Student: The target is bacterial copper resistance protein C: MASSASSLRYALIALAGMLATPAALAHAHLTQQNPAANAQVTASPQALTLNFSEGVEPAFSGATLTGPQKEQIKTGKATRNEQDKTQLIIPLVQSLETGKYTVDWHVVSVDGHKTKGQYSFSVK

The starting design is a minibinder of 63 residues: DKRKKYLKLLKKYYEENGGEDHEEFIKMMPWDSDDDEEDEKVFERMAKVVEEKIKKKKKKKKQ

Predicted structure:
């Protein structure tokens, strides 16, 4: 009885583990940002940097920056840090005023997977 | 694999055409899913579209 019940519990735990395993492990997802998600910064950053779990293709990747009045903020062309191919760099071409900003990003990984996400930060 | 072939075609298109139309081709890419077989069919169709655009642009340059 205990052996049969233990075998069933192993099967249930394994099934639950498969359901809980994130499918995104083989896909680029955001691991770090500067400014960081939910951070309050006191100075306008010169660029947004977004780090991913795998390398990204800068020509096929980008982000939209939305200001506190829901206005789209103009940015420069997204590039990749060639010393760290997981880092996408989005230059800012104007100073950010006080308020909350939303970053909607989309990337194509070097193996061709397209992913997207969103985060926010604030400028004091 | 058709996904990597498509990515290679897009890189070639971007290098030759300076990014014109490449946003459209990126928008056509499916958001990633666990259904690799369905994605393969989509990428095969998309590769044909990009290849036809490349052929049309080469014809215009020779004229």
């Amino acid at each position: 009885m205990a052996s049969s019940a233990s075998s069933l519990r192993y099967a249930l735990i394994a099934l639950a583990g498969m359901l809980a395993t994130p499918a995104a492990l083989a896909h680029a997802h955001l691991t770090q940002q500067n400014p960081a998600a939910n951070a309050q910064v006191t100075a306008s950053p010169q660029a947004l940097t977004l780090n991913f779990s795998e390398g990204v293709e800068p020509a096929f990747s980008g982000a939209t920056l939305t200001g506190p009045q829901k206005e789209q903020i103009k940015t420069g062309k997204a590039t990749r840090n060639e010393q760290d191919k997981t880092q996408l760099i989005i230059p800012l071409v104007q100073s950010l005023e006080t308020g909350k900003y939303t970053v909607d990003w989309h990337v194509v990984s070097v193996d061709g997977h397209k992913t997207k996400g969103q985060y926010s930060f604030s400028v004091k | 694999d058709k996904r990597k072939k498509y990515l290679k075609l897009l890189k070639k298109y971007y290098e030759e055409n300076g990014g014109e139309d490449h946003e459209e081709f990126i928008k056509m890419m499916p958001w990633d899913s666990d259904d690799d077989e369905e994605d393969e069919k989509v990428f095969e169709r998309m590769a044909k579209v990009v290849e036809e655009k490349i052929k049309k642009k080469k014809k215009k340059k020779k004229q």

What does the site look like?

Tutor: One side is a target stretch running E57, P58, A59, F60, S61 and G62, with K77, A78 and R80 nearby. The other runs from H106 to K116, two strands joined by a loop carrying V110 and D111. Every structure we discuss is a model, and every binding outcome is computed rather than measured.

Student: The starting design is our first parent sequence, the best so far against which a step is judged. What do R3P, K27M and M29V do?

Tutor: Predicted affinity decreases. Neither the parent sequence nor the variant has a reliable placement on the target, so contacts cannot explain it. Proline often disturbs a helix, but nothing isolates that swap.

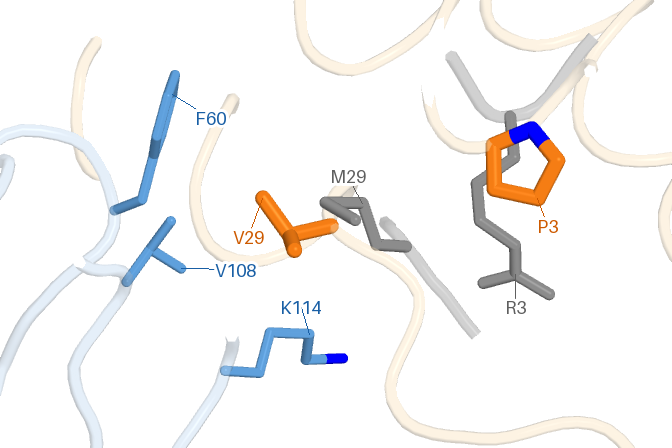
Binder swaps M29V and R3P near target F60, V108 and K114, with the old binder laid onto the new pose, old side chains gray, new ones orange and target residues blue. Throughout, dashed lines are the polar contacts of just the one model drawn; the text goes by what most predictions agree on, which may be fewer bonds.

Student: What about K4L and K11R, both in helix 1?

Tutor: The pair is predicted to be tolerated, with binding about the same. One swap removes a positive charge and the other preserves one. The placement stays uncertain, and neither is kept.

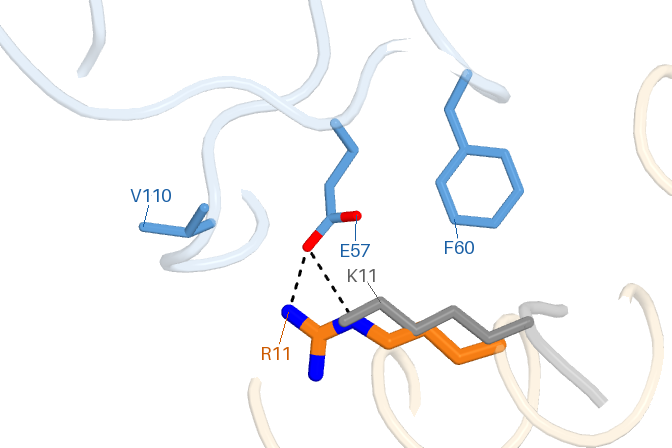
Binder swap K11R with target E57, F60 and V110.

Student: And W31K with D32E, in the loop after helix 2?

Tutor: Computed binding goes down. A large aromatic ring gives way to a flexible, charged chain and the neighboring acid lengthens, but there are no dependable contacts to compare.

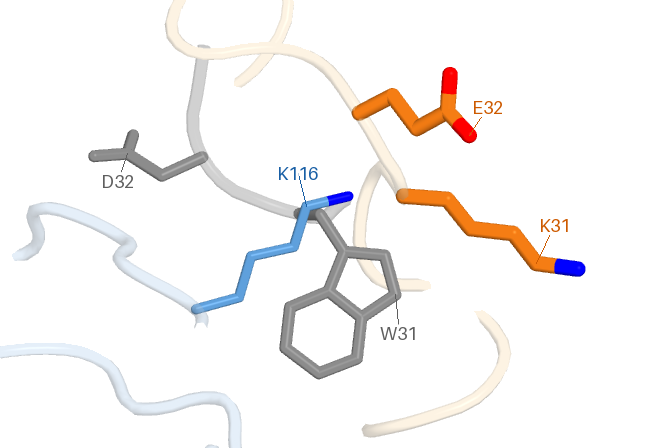
Binder swaps D32E and W31K near target K116, with the old binder laid onto the new pose.

Student: How does K11R fare with W31Y?

Tutor: Predicted affinity decreases, although binder position 11 stays positive and position 31 stays aromatic. The modeled complex is too uncertain to say why.

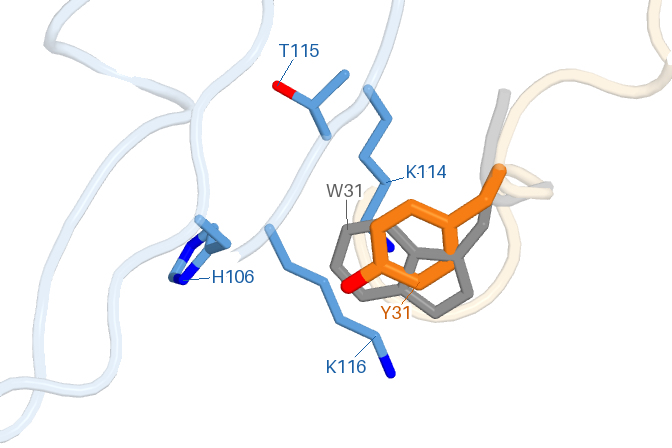
Binder swap W31Y with target H106, K114, T115 and K116.

Student: What follows from R3K, I26L and K27R?

Tutor: This step is predicted to be damaging. Each swap keeps its chemical class, in helix 1 or helix 2, and no trustworthy interface emerges to account for the loss.

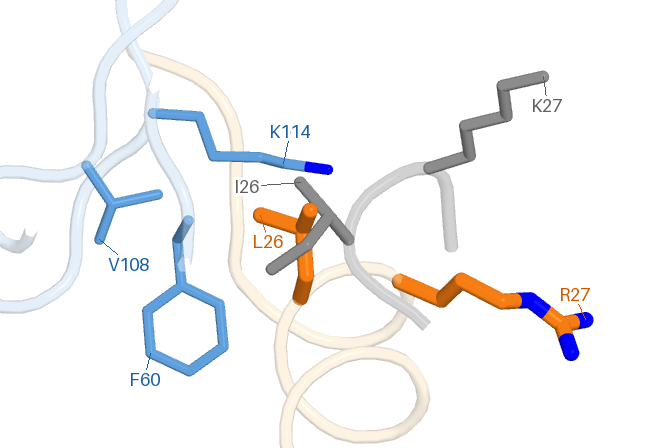
Binder swaps I26L and K27R with target F60, V108 and K114.

Student: Suppose the swaps are K11G, K27R and D34E.

Tutor: Computed binding goes down. Glycine may loosen helix 1, though that is an inference from general chemistry, with no settled pose behind it.

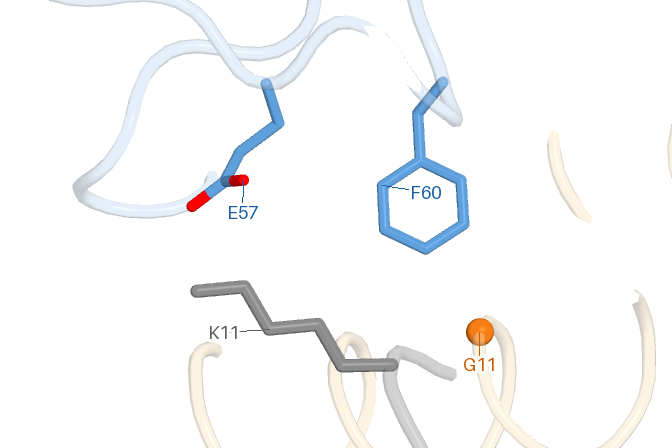
Binder swap K11G with target E57 and F60.

Student: What about H22Y and I26W in helix 2, with F43S in helix 3?

Tutor: Together they are predicted to be damaging. Helix 2 gains bulk while helix 3 loses a hydrophobic ring. With the docking unresolved, neither change can be singled out.

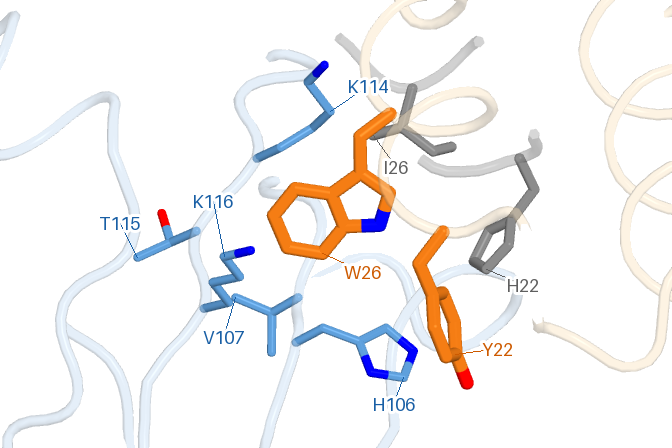
Binder swaps I26W and H22Y near target H106, V107 and K114 to K116, with the old binder laid onto the new pose.

Student: And R3Y, K27E and W31Q?

Tutor: Predicted affinity decreases. The binder becomes more negative and loses its loop tryptophan, but again there are no reliable contacts to interpret.

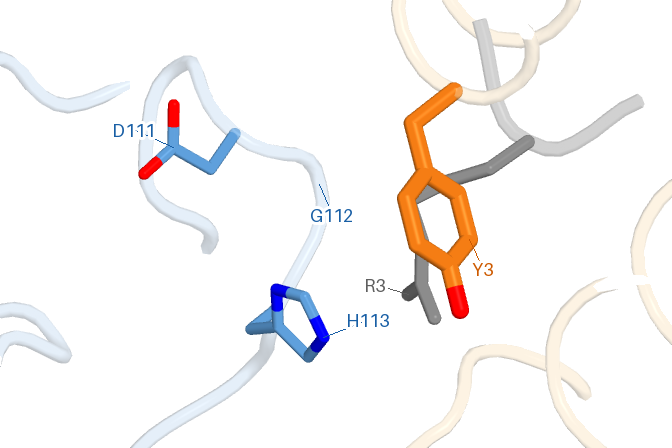
Binder swap R3Y with target D111, G112 and H113.

Student: What if R3Y comes with D32A?

Tutor: Computed binding goes down here too, with the placement still unclear. Both steps containing R3Y fare worse, but it never appears alone.

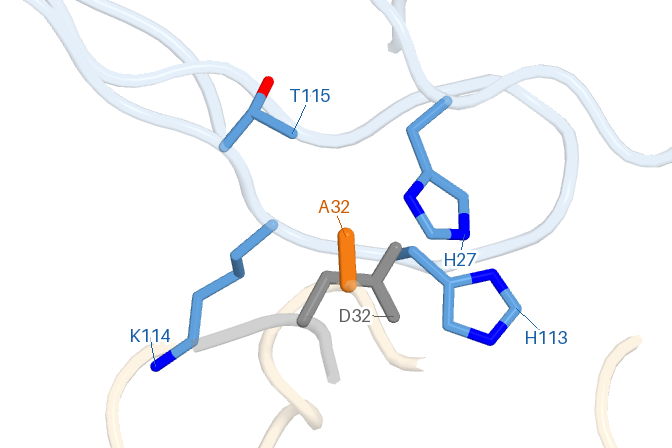
Binder swap D32A with target H27, H113, K114 and T115.

Student: How do L7I and E15Y do in helix 1?

Tutor: They are predicted to be damaging, for no reason the uncertain complex can show. The starting design remains the parent sequence.

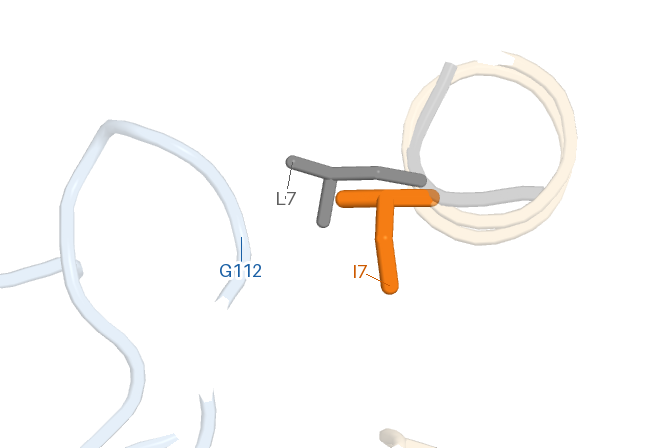
Binder swap L7I near target G112, with the old binder laid onto the new pose.

Student: What happens with K11R and W31T?

Tutor: Predicted affinity increases, and this becomes the parent sequence. The binder now has a well-defined placement: its R11 forms a salt bridge with target E57, and its T31 rests against target H106. Arginine's broad, charged tip pairs well with a carboxylate, yet K11R brings no gain in its earlier combinations. This variant differs from the one with K11R and W31Y only at position 31, so threonine suits this background better than tyrosine.

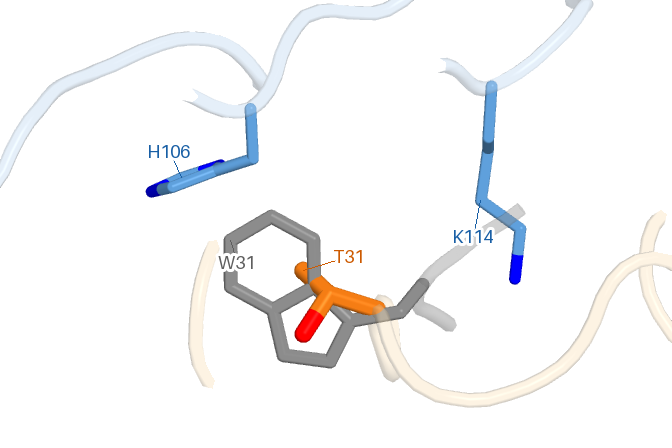
Binder swap W31T near target H106 and K114, with the old binder laid onto the new pose.

Student: From there, what do L7I and L10I do?

Tutor: Computed binding goes up, and both are carried forward. The two helix 1 leucines lie against target F60. The isoleucines keep that contact, and I7 also reaches target E57, although binder F25 loses touch with target A59. Branching closer to the backbone may fit better around the ring. L7I also belongs to an earlier losing step, so the credit goes to the pair.

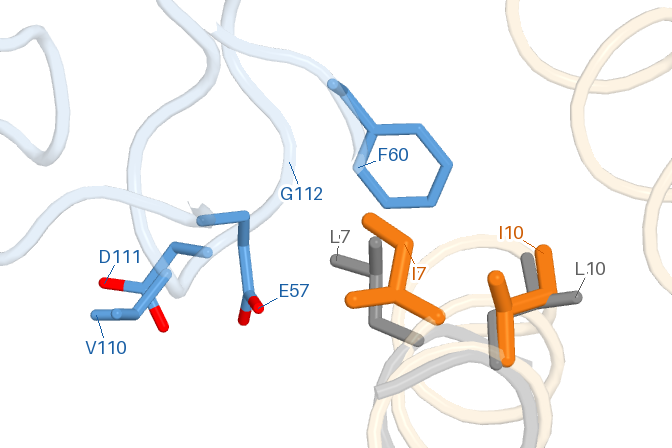
Binder swaps L7I and L10I with target E57, F60 and V110 to G112.

Student: What about H22S with V42T?

Tutor: Predicted affinity decreases sharply, so the parent sequence stands. Binder H22, in helix 2, hydrogen bonds to the backbone of target P58 and S61 and leans on A59 and K77. Serine keeps only the A59 contact, probably because it is too short to span the gap. Binder K4 also loses target D111 and binder I26 loses target S61, while binder D34 gains a hydrogen bond to target H27. Position 42, in helix 3, makes no lasting target contact either way, though a polar residue there could affect the fold.

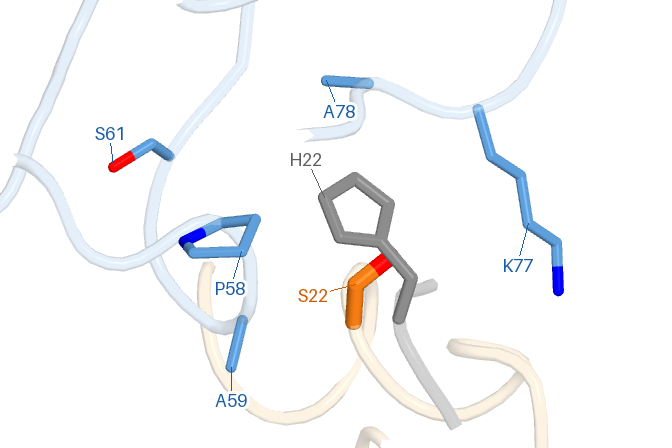
Binder swap H22S with target P58, A59, S61, K77 and A78.

Student: And H22M with M29Y?

Tutor: That is predicted to be severely damaging, and neither swap is kept. In the parent sequence, H22 makes its hydrogen bonds and loop residue M29 sits against target K114, whereas the variant cannot be placed with confidence. Methionine's side chain cannot donate a hydrogen bond, a plausible cause, but the bulkier Y29 may contribute.

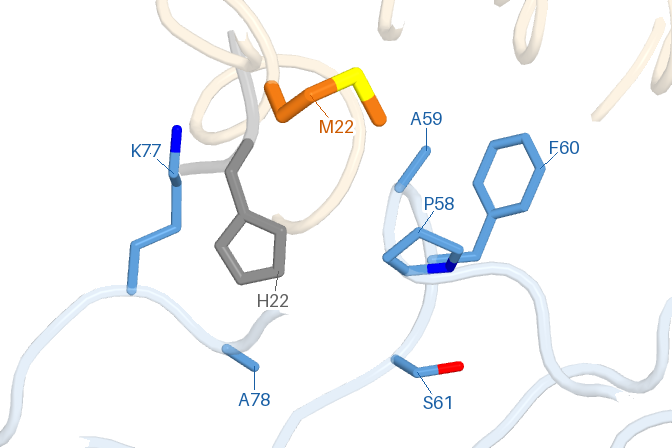
Binder swap H22M near target P58 to S61, K77 and A78, with the variant laid onto the earlier design's pose.

Student: What comes of H22Q with T31W?

Tutor: This step is predicted to be advantageous, and both swaps enter the parent sequence. Binder Q22 keeps the hydrogen bonds to the backbone of target P58 and S61, adds one to that of A78, and still touches K77, though no longer A59. Glutamine's long, flexible side chain ends in an amide that both donates and accepts, which may supply the reach serine lacks and the polarity methionine lacks.

At binder position 31, threonine touches target H106 and makes a backbone hydrogen bond to K116. Tryptophan gives up that bond but spreads across target H106, V107, V108 and K114. Binder P30 also loses its backbone bond to K114. Since this restores the starting residue, the best choice at 31 may depend on the surrounding sequence, or Q22 may carry the gain.

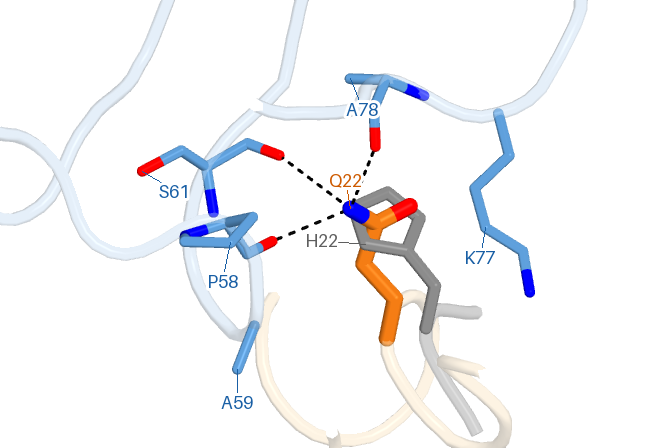
Binder swap H22Q with target P58, A59, S61, K77 and A78.

Student: How about K4L, L9F and V49I?

Tutor: Computed binding goes up, and all three are kept. Binder position 4 trades a salt bridge with target D111 for simple packing against it. Positions 9, in helix 1, and 49, in helix 3, have no persistent target contact before or after. The contacts do not explain the gain. The swaps might stabilize the binder itself, but none is tested alone.

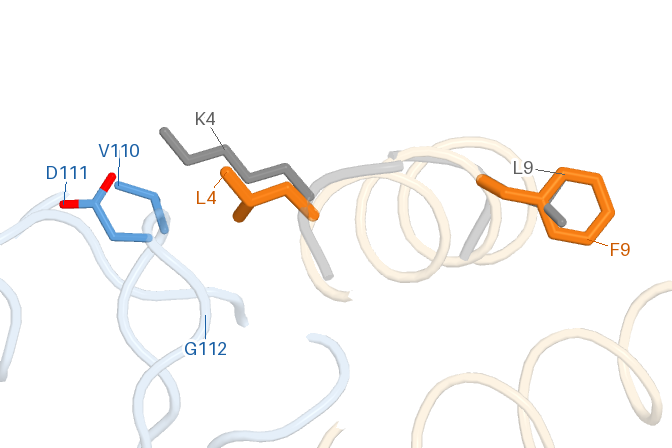
Binder swaps K4L and L9F with target V110, D111 and G112.

Student: Which design is best overall?

Tutor: The one from that step, with a confidently modeled interface and far better predicted binding than the start. It carries K4L, L7I, L9F, L10I, K11R, H22Q and V49I: DKRLKYIKFIRKYYEENGGEDQEEFIKMMPWDSDDDEEDEKVFERMAKIVEEKIKKKKKKKKQ

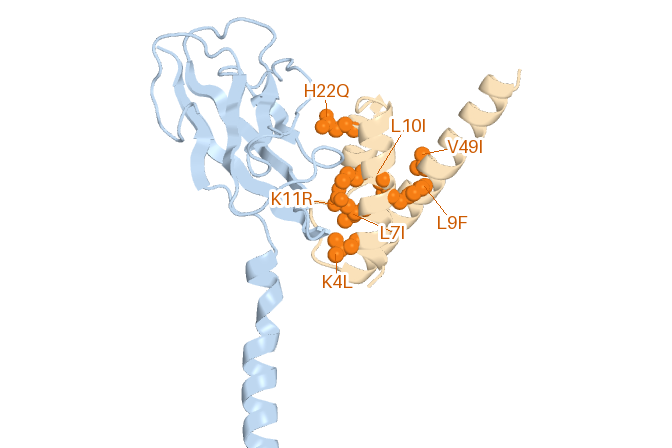
The whole final complex, with the target pale blue, the binder pale orange and side chains that differ from the start as orange spheres.

Student: So what does this target want from a binder?

Tutor: The predictions favor a hydrophobic cradle for target F60, built from binder I7, I10, F25, I26, F43 and M46. Beside it, they favor a polar side chain at binder position 22 that reaches the target backbone at P58, S61 and A78, as glutamine does. In the best model, the broad ring of binder W31 covers the target strands around H106 and K114.

Complementary charges border this core: binder R11 pairs with target E57, binder D32 with target K116, and binder D39 with target K114. Binder R3 adds hydrogen bonds to target G112 and H113.

The predictions most strongly disfavor the steps that put a short or nonpolar residue at binder position 22. Every step replacing binder R3, I26, D32 or F43 also fares worse, so those are best left alone, bearing in mind that each such swap comes with others.